The target is a YmaF family protein from Eubacteriales.

Target sequence: MPKHSHSYSGATTYNQGHIHHYGGITSKAQSGVPHNHGMRGITTFNDGHEHNYVTETSPAIDLPDGRHYHSFRTRVEFEDGHIHYMSGYTSAD

Starting antibody Fv, with each chain numbered sequentially: VH: QVKLVESGGGVVQPGRSLRLSCEASGFTISRYNMHWVRQAPGKGLEWVAVILANLDADYYADSVKGRFTISRDNSKNTVFMQMDSLRAEDTAVYYCHRPPYFVNTAADYWGQGTLVTVSS VL: DIQMTQSPSTLSASVGDRVTITCRASQFIGSELAWYQQKPGKAPKLLIYKASTLESGVPSRFSGSGSETHFTLTISSLQPDDVATYYCQEEKRVTQTFGQGTKVEIK

Backbone model:
Amino acid sequence: MPKHSHSYSGATTYNQGHIHHYGGITSKAQSGVPHNHGMRGITTFNDGHEHNYVTETSPAIDLPDGRHYHSFRTRVEFEDGHIHYMSGYTSAD
Amino acid sequence: QVKLVESGGGVVQPGRSLRLSCEASGFTISRYNMHWVRQAPGKGLEWVAVILANLDADYYADSVKGRFTISRDNSKNTVFMQMDSLRAEDTAVYYCHRPPYFVNTAADYWGQGTLVTVSS
Amino acid sequence: DIQMTQSPSTLSASVGDRVTITCRASQFIGSELAWYQQKPGKAPKLLIYKASTLESGVPSRFSGSGSETHFTLTISSLQPDDVATYYCQEEKRVTQTFGQGTKVEIK
Repeated sequence: MPKHSHSYSGATTYNQGHIHHYGGITSKAQSGVPHNHGMRGITTFNDGHEHNYVTETSPAIDLPDGRHYHSFRTRVEFEDGHIHYMSGYTSAD
Repeated sequence: QVKLVESGGGVVQPGRSLRLSCEASGFTISRYNMHWVRQAPGKGLEWVAVILANLDADYYADSVKGRFTISRDNSKNTVFMQMDSLRAEDTAVYYCHRPPYFVNTAADYWGQGTLVTVSS
Repeated sequence: DIQMTQSPSTLSASVGDRVTITCRASQFIGSELAWYQQKPGKAPKLLIYKASTLESGVPSRFSGSGSETHFTLTISSLQPDDVATYYCQEEKRVTQTFGQGTKVEIK
């Protein structure tokens, strides 16, 4: 069974007068079985700083055509005296 | 504060069309999968359609495929459902629904519903 | 499509009774199941998601259990405010399916 990954992107919640953007590729996971994916990265630099994040997606959400995707929601790591949240959906595979 | 308000229901003859609207406030509608769910008088809940947030895709219950079209207008923060070739069995209260994300704190939200009556 | 079958269709119990409603899926859905409460003239209200996670603000007398294809909703001590129709709904597919509902009444 081959492994696969998903892409993701988005913007954080607004806090302290700004937002950040994020994007990346999830960790690989085994195709064809129940699974989640890891997500980690660094947001864009804005307002003089950036935030790290490490999280895990939801289990697969199935589409009628046999592809699937995942949802995510997490708090970015505390930096520069505040936090943001990131949430959304991955690409379909 | 999240709010969903449906409108556009009414009484129509079979074969005619209606357009339902669901106006959202308190969140950005383009960031969430949005659903329509209907309930015929005295009957159970029936899922009707979804428009996906991250994909250029929408899906329909078999009972409405080819007749109903879900769409959204992000500038109005509104989801629509165009209902063509209406039949008596489409008579129902239609709810706009935002289910929660899997592992997040977003709460489940429903509108109060809009009644569509299809009769001769 | 996934079919969701609830049992019983109608349930009559006394205040304080333990009430159990079952839901069966026609295929494996893991733990991807929600329970909704609906009172007459109102929109449905989420009680439980992911089979066993209680939604914020829902009384602790409600609980959910089960996995794979067999699920239960339990009300440990039925209250007058719990008179409603209850629906299960699979969360495995983006094209959702509801059970047919269980009407709970007080004797």

Every structure and binding outcome here comes from computation, and none is measured by experiment.

## Variant 1

Problem: Heavy R31 in CDR-H1 hydrogen-bonds to the backbone and side chain of target S87. What does heavy R31Y do?

Solution: Predicted affinity is lower, so the starting design remains the reference. The complex cannot be modelled reliably, but tyrosine probably fails to reproduce arginine's hydrogen bonds.

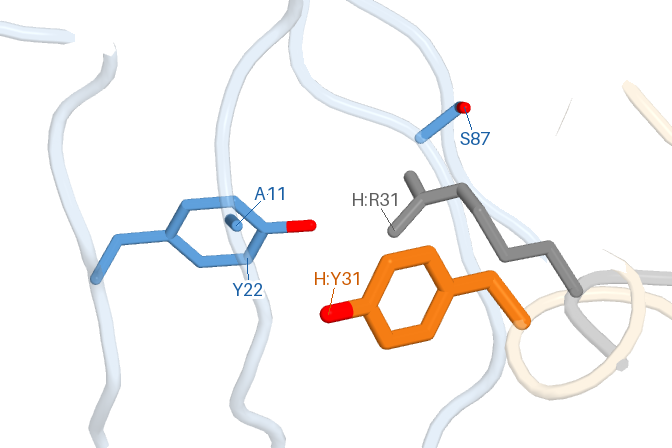
Heavy R31Y, with the old side chain in gray, the new in orange, and target A11, Y22 and S87 in blue. In every panel, a dashed line is a polar contact in that particular model; a bond that most other predictions lack is treated as absent in the text.

## Variant 2

Problem: Heavy N104 in CDR-H3 grazes target R73. Does heavy N104Y make a difference?

Solution: It scores level with the reference and is not kept. The tyrosine rests against target T74, apparently for no net gain.

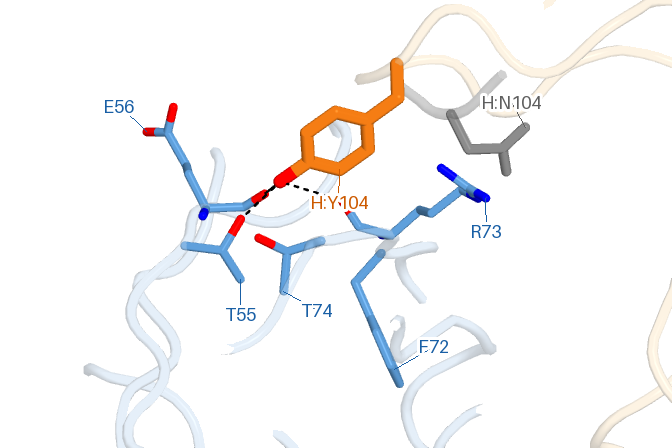
Heavy N104Y beside target R73 and T74.

## Variant 3

Problem: Heavy N54 in CDR-H2 lies against target Y89 and hydrogen-bonds to its backbone, while heavy T105 in CDR-H3 brushes target R73. How does heavy N54F + T105V fare?

Solution: It is expected to be a stronger binder and becomes the reference. Heavy F54 meets target Y69 and Y89, and heavy V105 leans on target R73, although heavy L55 loosens from target A92. Added nonpolar contact may outweigh the lost hydrogen bond, but neither edit can be credited alone.

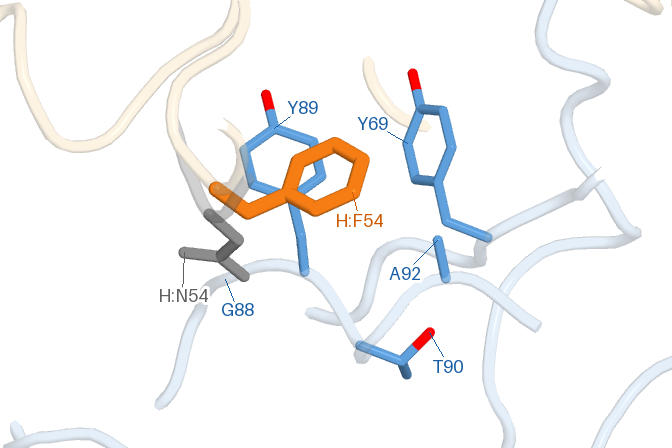
Heavy N54F beside target Y69 and Y89.

## Variant 4

Problem: Heavy N33 in CDR-H1 hydrogen-bonds to target Y69 and Y89. Light V94 in CDR-L3 pairs backbones with target D62 and contacts L63 and Y69. What follows from heavy N33H + light V94N?

Solution: Predicted affinity is far lower, and both edits are dropped. No dependable structure emerges. Histidine may crowd the target tyrosines, and polar asparagine may suit valine's nonpolar surroundings poorly.

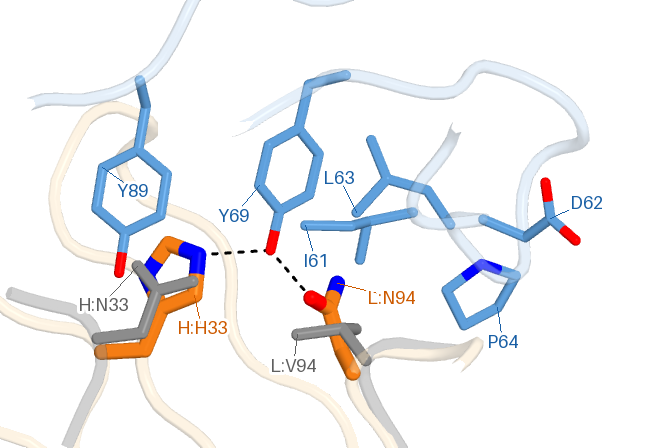
Heavy N33H + light V94N among target D62, L63, Y69 and Y89.

## Variant 5

Problem: Heavy Y59 in CDR-H2 rests on target P64. What happens with heavy Y59S?

Solution: It scores below the reference, which stands. Serine only skims target P64, suggesting that the proline favors a broad ring against it. New contacts from heavy F54 to target S91 and heavy Y101 to target S87 do not compensate.

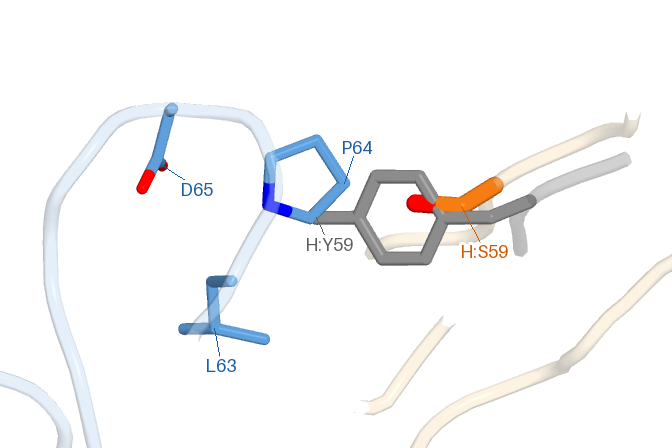
Heavy Y59S beside target L63, P64 and D65.

## Variant 6

Problem: In CDR-H2, heavy L52 lightly touches target L63, and heavy L55 grazes target L63, R67 and A92. How does heavy L52A + L55M compare?

Solution: The pair is predicted to diminish binding greatly and is discarded. The binder's placement is uncertain, and such faint original contacts do not explain the drop. The leucines may support the loop's shape.

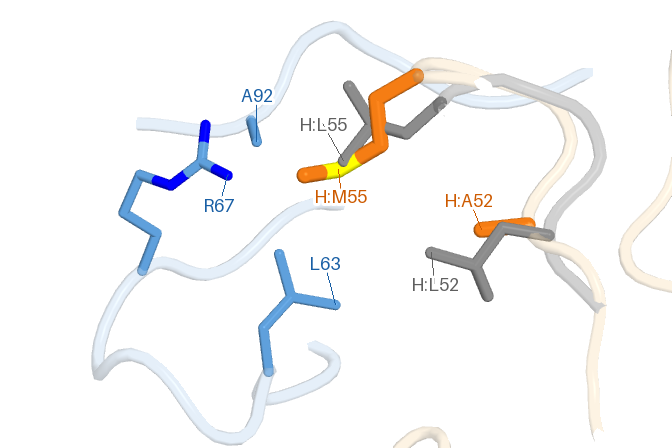
Heavy L52A + L55M near target L63, R67 and A92.

## Variant 7

Problem: Heavy F54 in CDR-H2 sits against target Y69 and Y89. What does heavy F54M bring?

Solution: It is expected to be a weaker binder, so phenylalanine stays. Methionine reaches both tyrosines plus target T90, S91 and A92. A rigid aromatic face seems to matter more than a wider reach.

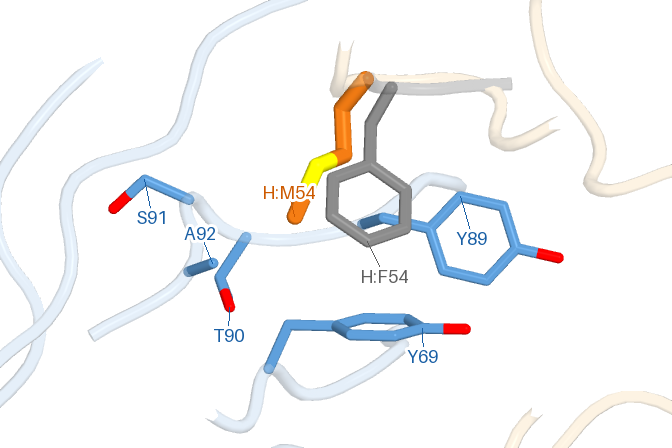
Heavy F54M among target Y69, Y89, T90, S91 and A92.

## Variant 8

Problem: Heavy Y32 in CDR-H1 skims target S87 and Y89. Light V94 in CDR-L3 bonds to the backbone of target D62 and touches L63 and Y69. Where does heavy Y32M + light V94I land?

Solution: Predicted affinity is about unchanged, and neither edit is kept. Heavy M32 grazes target Y89, while light I94 retains valine's contacts and adds target I61. A similar branched, nonpolar side chain appears tolerated there.

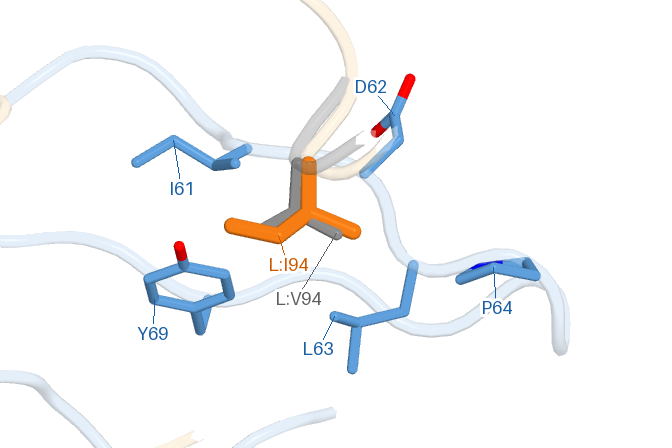
Light V94I beside target I61, D62, L63 and Y69.

## Variant 9

Problem: Light R93 in CDR-L3 makes glancing contact with target I61, D62 and P64. What is the effect of light R93W?

Solution: The edit is predicted to boost binding and joins the reference. Tryptophan settles against target D62 and L63, where its broad ring probably buries surface that flexible arginine leaves exposed.

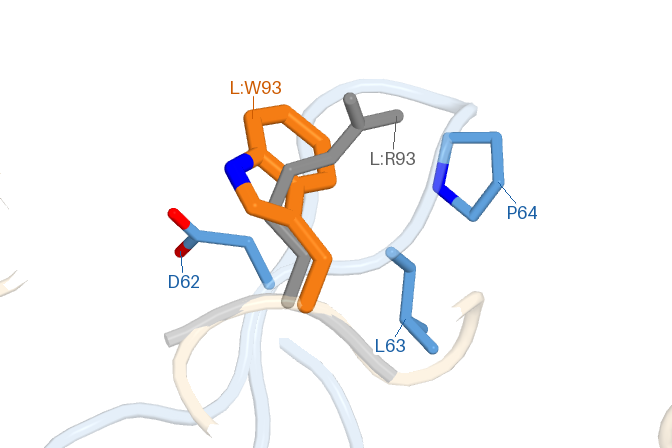
Light R93W beside target D62, L63 and P64.

## Variant 10

Problem: Heavy N33 in CDR-H1 hydrogen-bonds to target Y69 and, through its own backbone, to Y89. What does heavy N33H do alone?

Solution: It scores below the reference and is set aside. Histidine keeps both bonds, but its bulk may shift CDR-H3: contact with target G88 passes from heavy F102 to heavy Y101, and heavy V103 loses target T57. The larger drop in variant 4 suggests that light V94N also carries a cost, though the references differ.

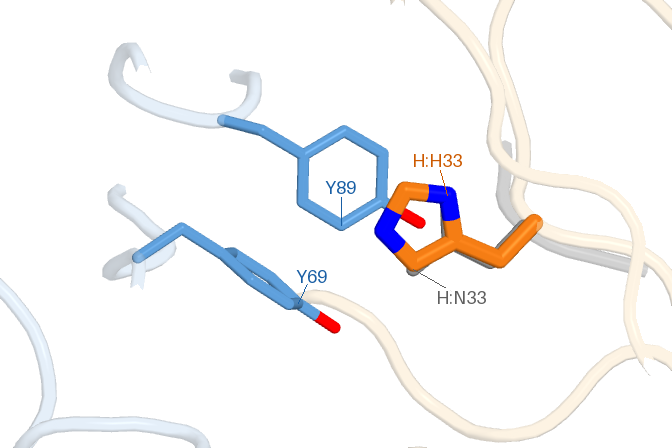
Heavy N33H beside target Y69 and Y89.

## Variant 11

Problem: Heavy Y59 in CDR-H2 contacts target P64. Heavy Y101 in CDR-H3 lies against target Y89, and its backbone hydrogen-bonds to target S71. How does heavy Y59H + Y101V fare?

Solution: It is expected to be a much weaker binder, so the reference holds. Histidine keeps the proline contact, but valine only brushes target S71, F72 and Y89. Heavy F54 loses target Y69 and heavy F102 loses target S71 and G88, although heavy L55 gains target A92. Removing the heavy Y101 ring is a plausible cause, but it is not isolated.

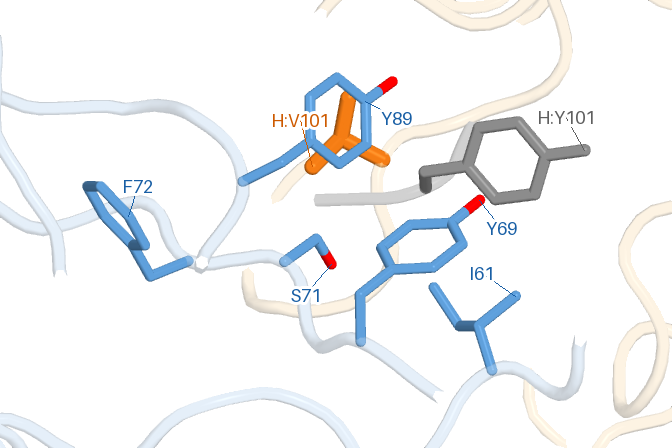
Heavy Y101V near target S71, F72 and Y89.

## Variant 12

Problem: Heavy Y59 contacts target P64, and heavy Y101 contacts target S71 and Y89. In CDR-L1, light F28 and E32 rest on target P34 and P59, respectively. What comes of heavy Y59F + heavy Y101S + light F28L + light E32W?

Solution: The variant scores far below the reference, and all four edits are dropped. Without a trustworthy structure the cause stays open, though losing heavy Y101 echoes variant 11.

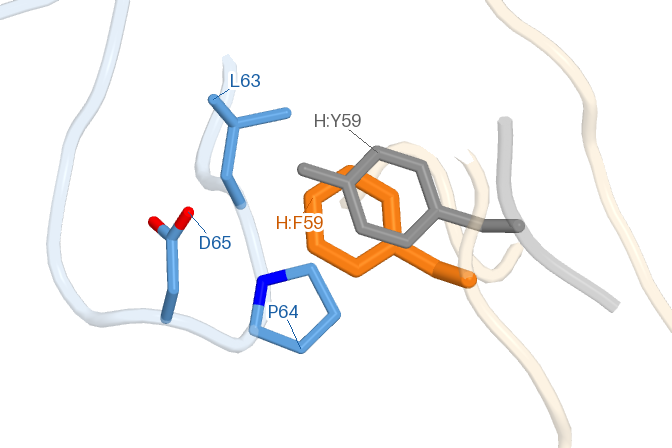
Heavy Y59F beside target L63, P64 and D65.

## Variant 13

Problem: Heavy F54 in CDR-H2 touches target Y69 and Y89. What happens when heavy F54Y adds a hydroxyl?

Solution: Predicted affinity is far lower, and the edit is rejected. The ring keeps target Y89 but loses Y69. Heavy N33 loses its backbone bond to target Y89, and heavy F102 leaves target S71 and G88, while heavy Y59 gains target L63 and a hydrogen bond to D65. Accommodating the hydroxyl may displace the binder.

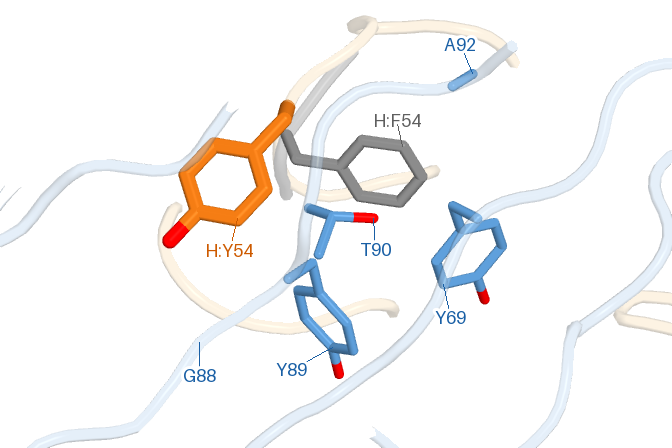
Heavy F54Y beside target Y69 and Y89.

## Variant 14

Problem: Heavy F54L replaces the same ring, which contacts target Y69 and Y89, with a branched side chain. How does it compare?

Solution: It is predicted to diminish binding, so the reference is unchanged. Leucine meets target Y89 and T90 but misses Y69. Together with methionine and tyrosine, this suggests a site that favors a flat, wholly nonpolar ring.

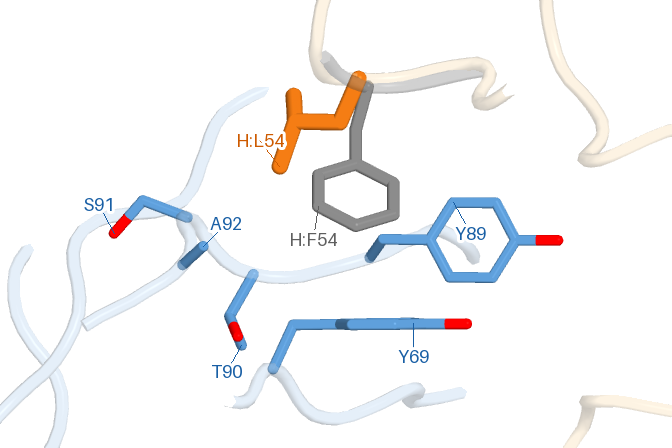
Heavy F54L beside target Y69, Y89 and T90.

## Variant 15

Problem: Heavy Y59 in CDR-H2 rests on target P64, and heavy V103 in CDR-H3 on target T57 and S58. Heavy M34 in CDR-H1 and light E55 in CDR-L2 make no lasting target contact. What does heavy M34I + heavy Y59W + heavy V103P + light E55Q do?

Solution: It scores above the reference and replaces it. Heavy W59 spans target L63, P64 and D65. Heavy P103 only grazes target R73, heavy F102 loses target S87, and heavy I34 and light Q55 remain outside the interface. The wider ring may help, or proline may stiffen CDR-H3, but the contributions cannot be separated.

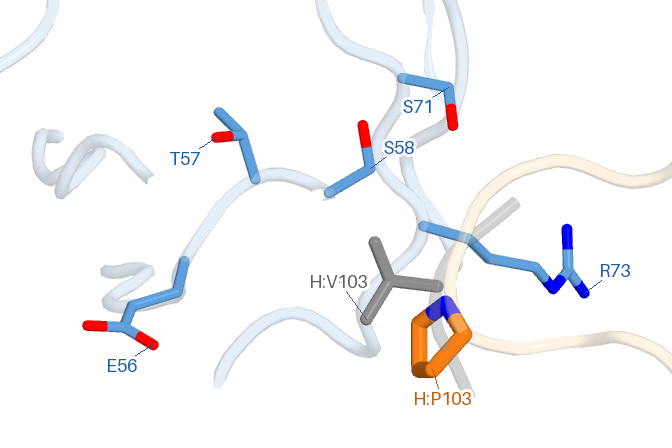
Heavy V103P near target T57, S58 and R73.

## What the predictions favor

Variant 15 is the best design, carrying heavy M34I + N54F + Y59W + V103P + T105V and light E55Q + R93W. Its predicted affinity is far higher than that of the starting design, with moderate confidence in the modelled interface.

Final sequences: VH: QVKLVESGGGVVQPGRSLRLSCEASGFTISRYNIHWVRQAPGKGLEWVAVILAFLDADWYADSVKGRFTISRDNSKNTVFMQMDSLRAEDTAVYYCHRPPYFPNVAADYWGQGTLVTVSS VL: DIQMTQSPSTLSASVGDRVTITCRASQFIGSELAWYQQKPGKAPKLLIYKASTLQSGVPSRFSGSGSETHFTLTISSLQPDDVATYYCQEEKWVTQTFGQGTKVEIK

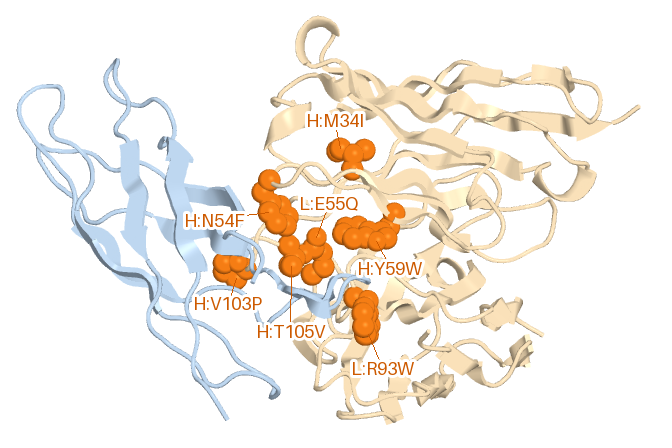
The whole final complex, with the target in pale blue, the binder in pale orange and side chains that differ from the start as orange spheres.

Around target Y69 and Y89, the predictions favor phenylalanine at heavy 54, a compact hydrogen-bonding asparagine at heavy 33 and probably tyrosine at heavy 101. Nearby, they favor arginine at heavy 31 for bonding to target S87.

Along target D62 to D65, they favor tryptophan at light 93, a large aromatic at heavy 59 and valine or isoleucine at light 94. Light K92 forms a salt bridge with target D62, and heavy F102 covers target T57 to P59, though neither position is varied.

The predictions disfavor polar or non-aromatic replacements at heavy 54, histidine at heavy 33, tyrosine at heavy 31 and serine at heavy 59. Combined edits also caution against shrinking heavy 101, making light 94 polar or replacing heavy L52 and L55 together.